Reading an antibody interface with 6-carboxy-5,6,7,8-tetrahydropterin synthase

The target, a 6-carboxy-5,6,7,8-tetrahydropterin synthase sequence from Lewinellaceae: MHYLTRRETFNAAHKLAVKDWPDDKNKEIFGKCANHNWHGHNYDLRVTVSGTPDPMTGFVLDAKKLSDLVRREVVDKLDHSNLNLDIDWFADGKQPTTENLTTQIFQRLEAGVAELGASLYRVRLYETENIYADYYGPAGRK

The starting antibody Fv: VH: EVQLVESGGGLVQPGGSLRLSCAASGFTVTKSILHWVRQAPGKGLEWVAATNLSWDLYTYADSVKGRFTISADTSKNTAYLQMNSLRAEDTAVYYCARYTPEPPGETHYWGQGTLVTVSS VL: DIQMTQSPSSLSASVGDRVTITCRASQSVYSRLAWYQQKPGKAPKLLIYSASYLASGVPSRFSGSRSGTDFTLTISSLQPEDFATYYCQQFGSGSTFGQGTKVEIK

Predicted complex (target, then binder):
Amino acid sequence: MHYLTRRETFNAAHKLAVKDWPDDKNKEIFGKCANHNWHGHNYDLRVTVSGTPDPMTGFVLDAKKLSDLVRREVVDKLDHSNLNLDIDWFADGKQPTTENLTTQIFQRLEAGVAELGASLYRVRLYETENIYADYYGPAGRK
Amino acid sequence: EVQLVESGGGLVQPGGSLRLSCAASGFTVTKSILHWVRQAPGKGLEWVAATNLSWDLYTYADSVKGRFTISADTSKNTAYLQMNSLRAEDTAVYYCARYTPEPPGETHYWGQGTLVTVSS
Amino acid sequence: DIQMTQSPSSLSASVGDRVTITCRASQSVYSRLAWYQQKPGKAPKLLIYSASYLASGVPSRFSGSRSGTDFTLTISSLQPEDFATYYCQQFGSGSTFGQGTKVEIK
Repeated sequence: MHYLTRRETFNAAHKLAVKDWPDDKNKEIFGKCANHNWHGHNYDLRVTVSGTPDPMTGFVLDAKKLSDLVRREVVDKLDHSNLNLDIDWFADGKQPTTENLTTQIFQRLEAGVAELGASLYRVRLYETENIYADYYGPAGRK
Repeated sequence: EVQLVESGGGLVQPGGSLRLSCAASGFTVTKSILHWVRQAPGKGLEWVAATNLSWDLYTYADSVKGRFTISADTSKNTAYLQMNSLRAEDTAVYYCARYTPEPPGETHYWGQGTLVTVSS
Repeated sequence: DIQMTQSPSSLSASVGDRVTITCRASQSVYSRLAWYQQKPGKAPKLLIYSASYLASGVPSRFSGSRSGTDFTLTISSLQPEDFATYYCQQFGSGSTFGQGTKVEIK
């Protein structure tokens, strides 16, 4: 079993707030992400796929097609957007936290990665250099 | 199936009011981003407003700010555009649209539109 | 508001011609731009999203591209059903349509 990781970056803004909470509770729980003004992040996205290298080519999958998939389904939709205002992924009211964004990205890539002949292993999303979330899918690791 | 049906258009005098409805089926309005777009007869498209109801977010074009208000009735799965202080230049066909990604790709859903005529 | 300058406002073309329509944004909208086709009496139909991606069910003769603030819709070989009016729409800051390009049969 071999793993291949594709890295992409994008910028997006969000606000974290529970609608029915007073402002001071939202500030206590979400900190600066509950600010009146939108808060932006430069996200670093790492998409890891798994598979067996093709005996003839040596590749787990076509890396160009993986890049195209990730850009089409995620990066070019989210880049320079407002996750609360512009993106319907959180229109159901789920907070656009890094964890929830990581889950949404996994769900939107899984079928496309399968069509390329590999399995989506993990989505890793950095909201800062020091803070990231990992999601391994509903079944988890392994 | 996703469908949007606008209604409530008609003839109204300048300074009057009118409420348009956007009835949705196949999806929930409180889990979607909705847009209102209008088109004056023989003219191009003009964006009017957008809403994300679950976040209580509303954006309006400068030409309608202060006069138009979006609301919804979740029990009827319907969004509304309340139009006040109507002017002749508000005469148009009004569309509601759902801009939603669908994996793979993206799909936009539009109603067939409802005509508003503002004339004395 | 971001201004979208669409050109030409109209053009005449024959079946099989290559058609190019442009939109220029007054400031950067990144790739947050869509292209639509509209036929008389009908609602607009999405052709291109995120500047360059083909919407579901749209023929591959349609394509979109971006260079900075300049956006291009191309129809590689015009078909009889492609005679319509075309619009760009930006989502970079609020939303704005271009004024439209009417494509007519020569």

Numbering runs sequentially along each chain. Residues marked heavy or light are the antibody's, and unmarked ones are the target's. All structures and binding effects here come from computer modelling, not measurement.

The site combines a helical stretch carrying Arg72, Glu73, Asp76 and Lys77 with a long loop from Asp79 to Pro96. Heavy CDR-H1 and CDR-H2 lie along the loop, CDR-H3 reaches Lys77 and Asp88, and the light chain spans Arg72 to Asp86. Each mutant is compared with the current lead, initially the starting antibody.

What happens with proline in place of heavy Ser54, serine in place of heavy Pro103 and arginine in place of light Tyr30?

Result: The mutant is predicted to be severely damaging. Heavy Ser54 normally hydrogen-bonds to the Ala91 backbone, which proline cannot do, and light Tyr30 rests against His80, while heavy Pro103 is peripheral. No reliable bound structure emerges, so blame cannot be assigned.

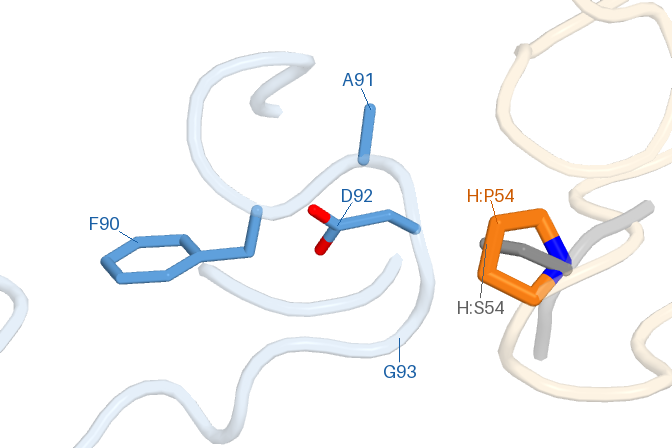
Proline in place of heavy Ser54 near Ala91 and Asp92, with the old side chain gray, the new orange and target residues blue. These views use one predicted model apiece and draw its polar contacts as dashes; the text counts only contacts that most of the models share.

What about serine in place of heavy Thr59, lysine in place of light Tyr30 and threonine in place of light Arg32?

Result: Severe damage is predicted, and the complex is uncertain. Light Arg32 offers a salt bridge to Asp86 and a hydrogen bond to the Lys77 backbone. Short, neutral threonine probably cannot substitute, though light Tyr30 is also gone.

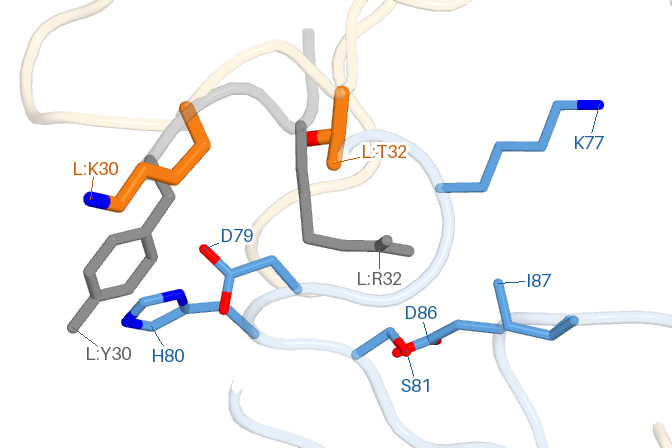
Threonine in place of light Arg32 and lysine in place of light Tyr30, near Lys77, His80 and Asp86.

How does phenylalanine in place of heavy Ile33 fare, with serine in place of light Tyr30 and tyrosine in place of light Arg32?

Result: This too is predicted to be severely damaging, without a trustworthy structure. Heavy Ile33 nestles against Asp86, Ile87 and Asp88, where a ring may be too bulky. The light changes also remove the ring beside His80 and the charge beside Asp86.

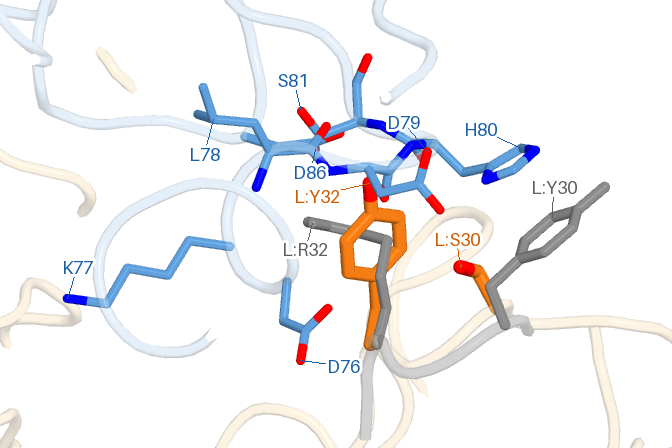
Tyrosine in place of light Arg32 and serine in place of light Tyr30, laid onto the earlier design's pose near His80 and Asp86.

Suppose we put tyrosine in place of heavy Ser32, alanine in place of light Tyr30 and phenylalanine in place of light Tyr53?

Result: The prediction is severe damage, with no dependable placement. Light Tyr53 lies against Arg72 and hydrogen-bonds to Asp76, and phenylalanine lacks its hydroxyl. Losing light Tyr30 or enlarging heavy Ser32 beside Ala91 could also be responsible.

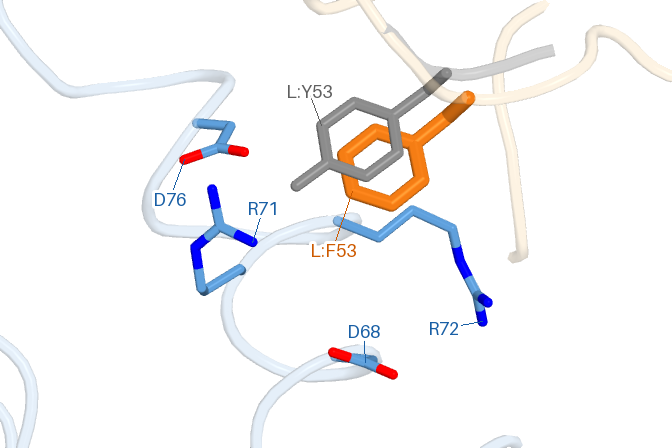
Phenylalanine in place of light Tyr53, near Arg72 and Asp76.

What does valine in place of heavy Thr100 do?

Result: It is predicted to be tolerated, but is not kept. These similarly shaped residues only graze Asp88. A salt bridge from heavy Arg98 to Asp88 appears without evident benefit.

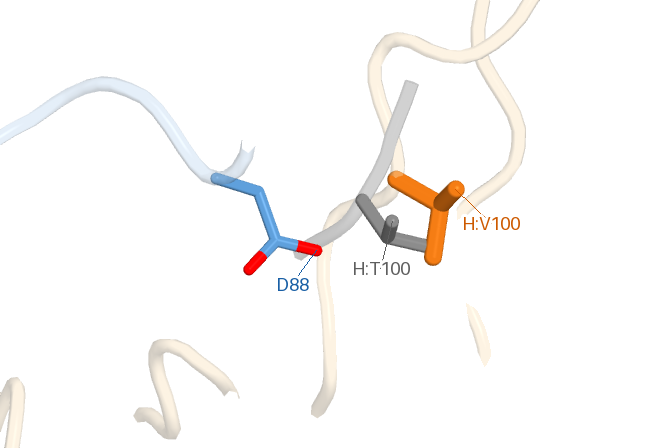
Valine in place of heavy Thr100, near Asp88.

How about phenylalanine in place of heavy Leu53, tyrosine in place of heavy Trp55 and serine in place of heavy Pro101?

Result: The combination is predicted to be advantageous and becomes the current lead. Heavy Tyr55 retains tryptophan's hydrogen bond to the Phe90 backbone and adds one to the Lys94 backbone. Where proline merely leaned on Lys77 and Asp88, heavy Ser101 hydrogen-bonds through its backbone to both and to Arg108, and through its hydroxyl to Asp88. Heavy Phe53, like leucine, only brushes Lys19. Better polar pairing plausibly explains the shared gain.

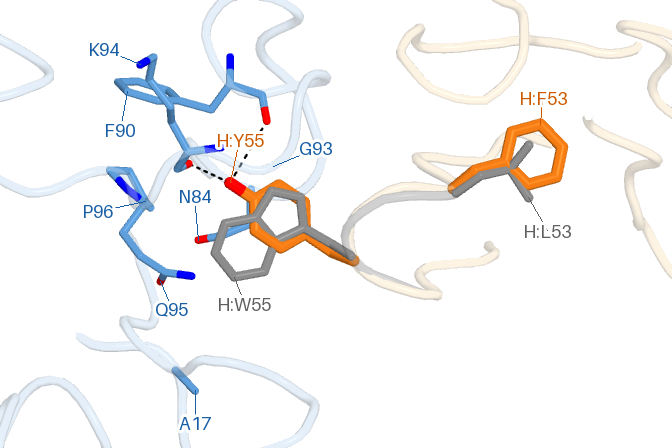
Tyrosine in place of heavy Trp55 and phenylalanine in place of heavy Leu53, with Asn84, Phe90 and Lys94.

What if we restore leucine in place of heavy Phe53 and proline in place of heavy Ser101, adding glycine in place of heavy Pro104?

Result: The mutant is predicted to be damaging. Proline, lacking both a backbone NH and a hydroxyl, loses serine's hydrogen bonds and just touches Asp88. New backbone bonds from heavy Leu53 to Lys19 and heavy Gly104 to Glu73 apparently do not compensate. This suggests, without proving, that heavy Ser101 matters.

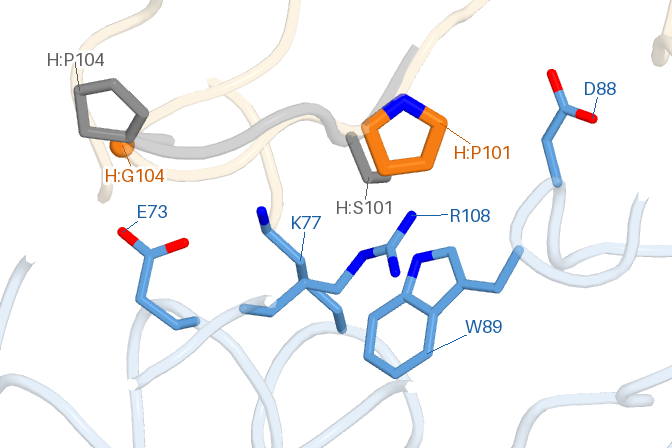
Proline in place of heavy Ser101 and glycine in place of heavy Pro104, near Glu73, Lys77, Asp88 and Arg108.

And isoleucine in place of heavy Tyr99?

Result: The change is predicted to be tolerated, leaving the current lead standing. Neither side chain does more than skim Asp88.

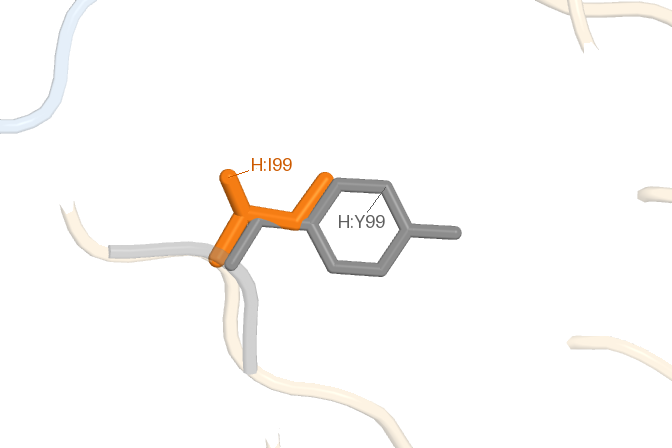
Isoleucine in place of heavy Tyr99, with no target residue close enough to draw.

What follows from serine in place of heavy Tyr99, asparagine in place of heavy Gly105 and glutamine in place of light Tyr30?

Result: Severe damage is predicted, with no credible complex. Heavy Gly105 bonds through its backbone to Glu73 and Lys77, and asparagine might disturb that arrangement. Once again light Tyr30 is missing, making its contact with His80 a recurring suspect.

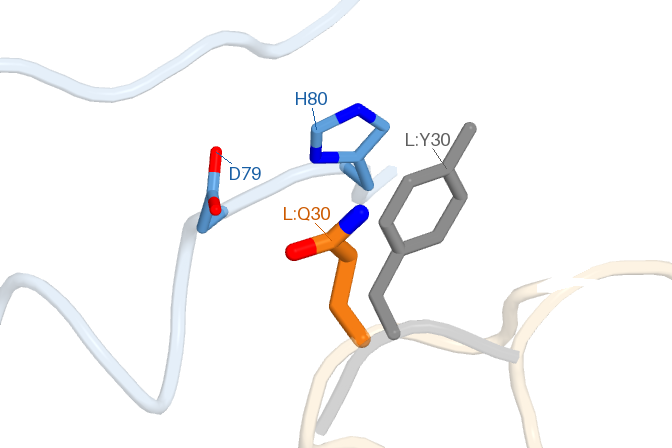
Glutamine in place of light Tyr30, near Asp79 and His80.

What of leucine in place of heavy Ser32, leucine in place of heavy Asn52 and tyrosine in place of light Arg32?

Result: Together they are predicted to be severely damaging, and the binding geometry is unresolved. Leucine cannot reproduce heavy Asn52's hydrogen bond to the Asn84 backbone, nor tyrosine light Arg32's salt bridge to Asp86. Either loss could matter.

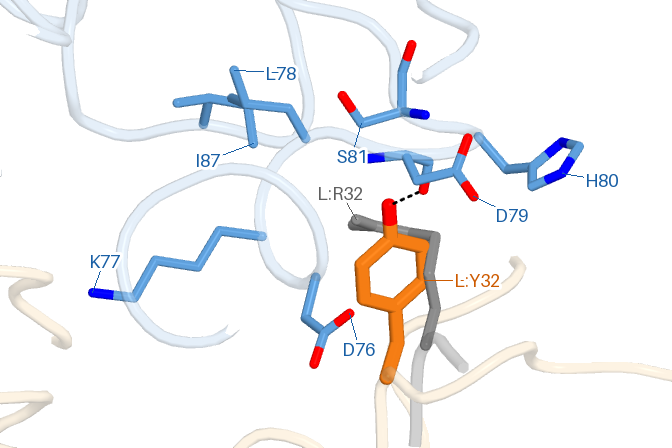
Tyrosine in place of light Arg32, near Lys77, His80 and Ser81.

What does tyrosine in place of heavy Pro104 bring?

Result: This change is predicted to be advantageous and joins the current lead. Proline scarcely reaches Glu73. Tyrosine lies against Leu69, Glu73, Ala111 and Gly112, hydrogen-bonding to the Gly112 backbone and, through its own backbone, to Glu73. Some neighbouring hydrogen bonds disappear, including those to Asp88. The gain could come from the ring or from removing proline.

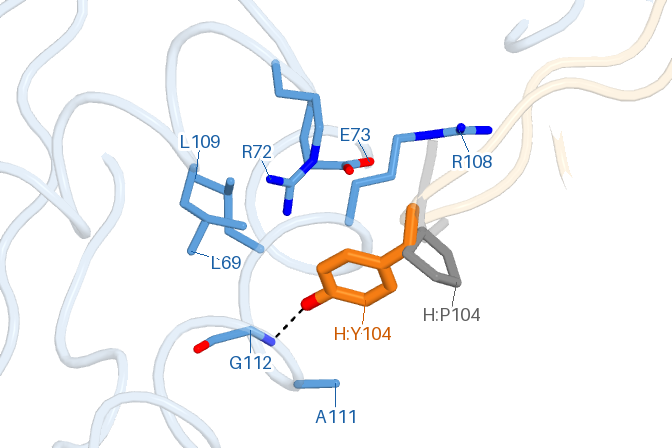
Tyrosine in place of heavy Pro104, with Leu69, Glu73, Ala111 and Gly112.

Where do we get with histidine in place of heavy Lys31, tyrosine in place of light Ser50 and arginine in place of light Tyr53?

Result: The set is predicted to be severely damaging. Heavy His31 still touches Asp92, but light Tyr50 meets Lys77 instead of Asp76. Light Arg53 also loses Asp76 and sits against the like-charged Arg72. Abandoning Asp76 is a plausible cause.

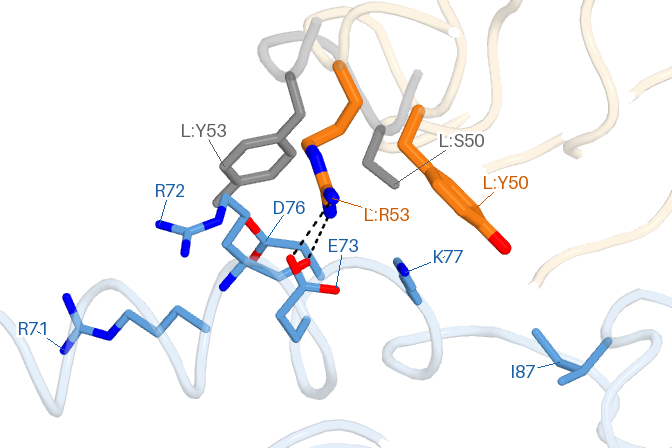
Arginine in place of light Tyr53 and tyrosine in place of light Ser50, near Arg72, Asp76 and Lys77.

How do serine in place of heavy Gly105, arginine in place of light Ser52 and tyrosine in place of light Ser95 perform?

Result: They are predicted to be advantageous, and all enter the current lead. Neither light serine has a steady contact, whereas light Arg52 forms a salt bridge with Asp76 and light Tyr95 hydrogen-bonds to Asp86. Heavy Ser105 regains the backbone bond to Lys77 that glycine made earlier. Longer side chains reaching acidic groups may help, but no change is isolated.

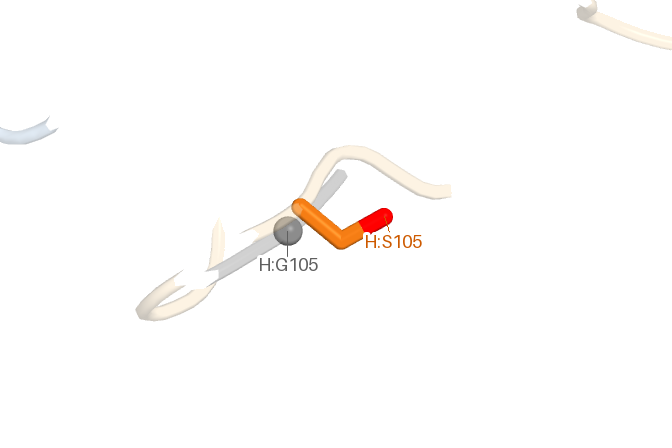
Serine in place of heavy Gly105, with no target residue close enough to draw.

What happens with glycine in place of heavy Tyr104?

Result: Glycine is predicted to be tolerated, though tyrosine stays. The Gly112 contacts vanish while the backbone bond to Glu73 survives. The earlier gain may therefore owe more to a backbone freed from proline than to the ring.

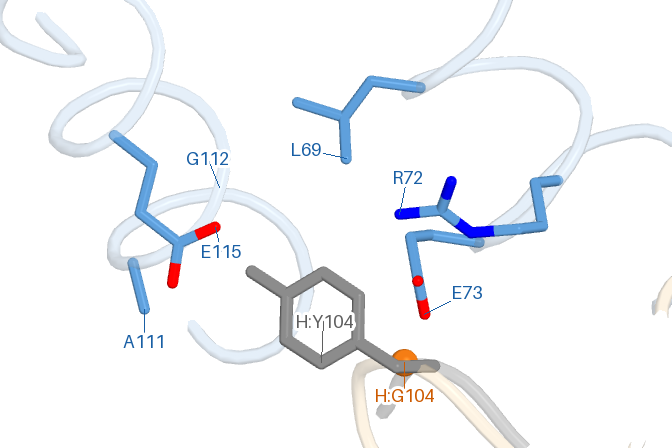
Glycine in place of heavy Tyr104, near Leu69, Glu73 and Gly112.

And lysine in place of heavy Asn52?

Result: This single change is predicted to be severely damaging. Lysine keeps the bond to the Asn84 backbone and adds bonds to the Leu83 and Ile87 backbones, but heavy Ile33 loses Asp86 and heavy Tyr55 loses its Phe90 hydrogen bond. A long, charged side chain probably disrupts this snug region despite its extra contacts.

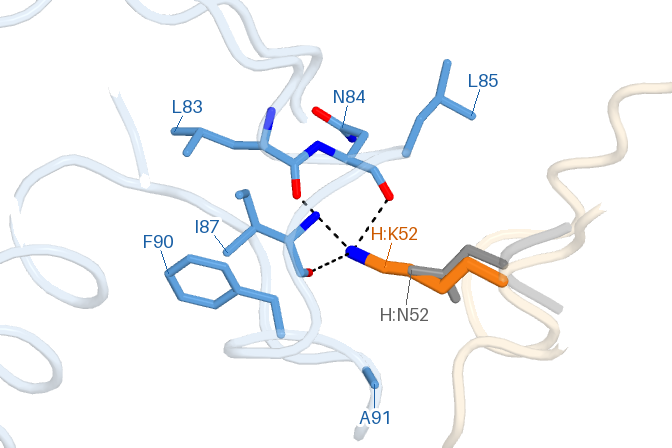
Lysine in place of heavy Asn52, with Leu83, Asn84, Ile87 and Phe90.

How does valine in place of heavy Thr100 behave in this background?

Result: Again it is predicted to be tolerated and is not adopted. Both residues remain at the fringe of Asp88, so the hydroxyl seems dispensable.

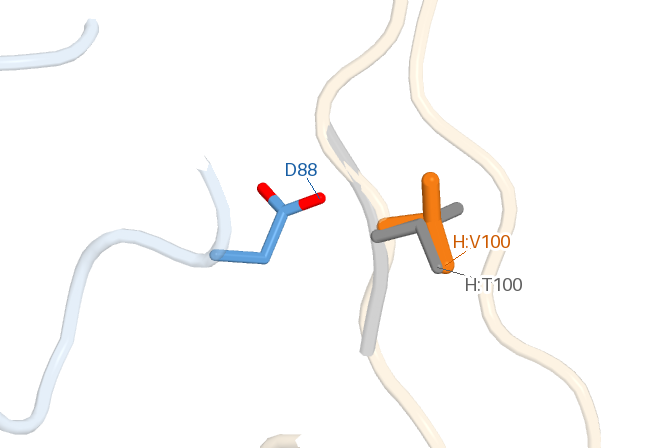
Valine in place of heavy Thr100, beside Asp88.

What about isoleucine in place of heavy Thr100, aspartate in place of heavy Glu102 and lysine in place of light Tyr53?

Result: The prediction is severe damage, with no reliable structure. Heavy Glu102 binds Lys77 through its backbone, which aspartate could in principle preserve. Lysine removes light Tyr53's ring and hydroxyl and brings positive charge toward Arg72, making it the likelier, though unproven, cause.

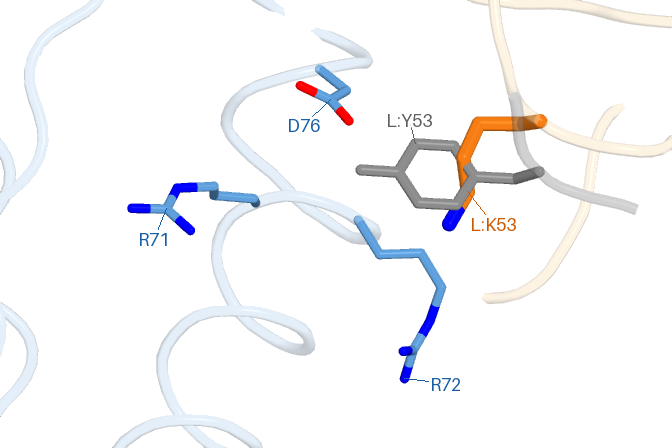
Lysine in place of light Tyr53, near Arg71, Arg72 and Asp76.

The best design carries heavy Phe53, Tyr55, Ser101, Tyr104 and Ser105, with light Arg52 and Tyr95. It is predicted to be far better than the start, with a confidently modelled interface: VH: EVQLVESGGGLVQPGGSLRLSCAASGFTVTKSILHWVRQAPGKGLEWVAATNFSYDLYTYADSVKGRFTISADTSKNTAYLQMNSLRAEDTAVYYCARYTSEPYSETHYWGQGTLVTVSS VL: DIQMTQSPSSLSASVGDRVTITCRASQSVYSRLAWYQQKPGKAPKLLIYSARYLASGVPSRFSGSRSGTDFTLTISSLQPEDFATYYCQQFGSGYTFGQGTKVEIK

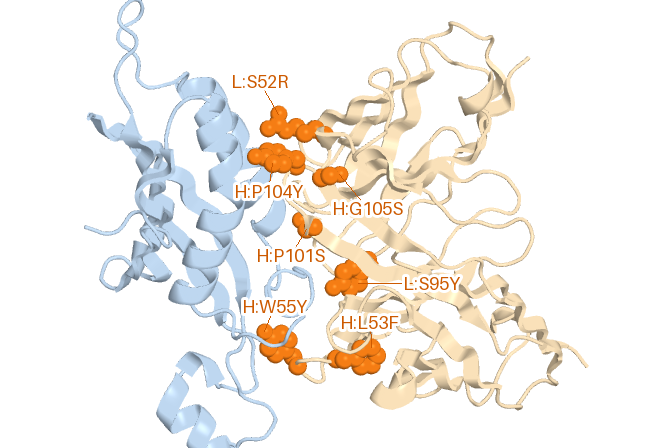
The final complex, target pale blue and antibody pale orange, with changed side chains as orange spheres.

So what does this target want? Along its loop, the predictions favor compact polar residues that bond to exposed backbone, heavy Asn52 and Ser54, beside heavy Tyr55, with hydrophobic heavy Ile33 and Leu57 for packing and heavy Asp56 opposite Lys19. In CDR-H3 they favor backbone hydrogen bonding to Glu73, Lys77, Asp88 and Arg108, with serine at heavy 101 and tyrosine or glycine at heavy 104, rather than proline. Heavy 99 and 100 accept the hydrophobic replacements tested singly.

On the light chain, they favor hydrogen-bond donors for the target's acids: light Ser50, Arg52 and Tyr53 at Asp76, and light Tyr95 at Asp86. Every mutant replacing light Tyr30, Arg32 or Tyr53 is predicted to be severely damaging, so these are best retained, although none is tested alone. The clearest single change to avoid is lysine in place of heavy Asn52.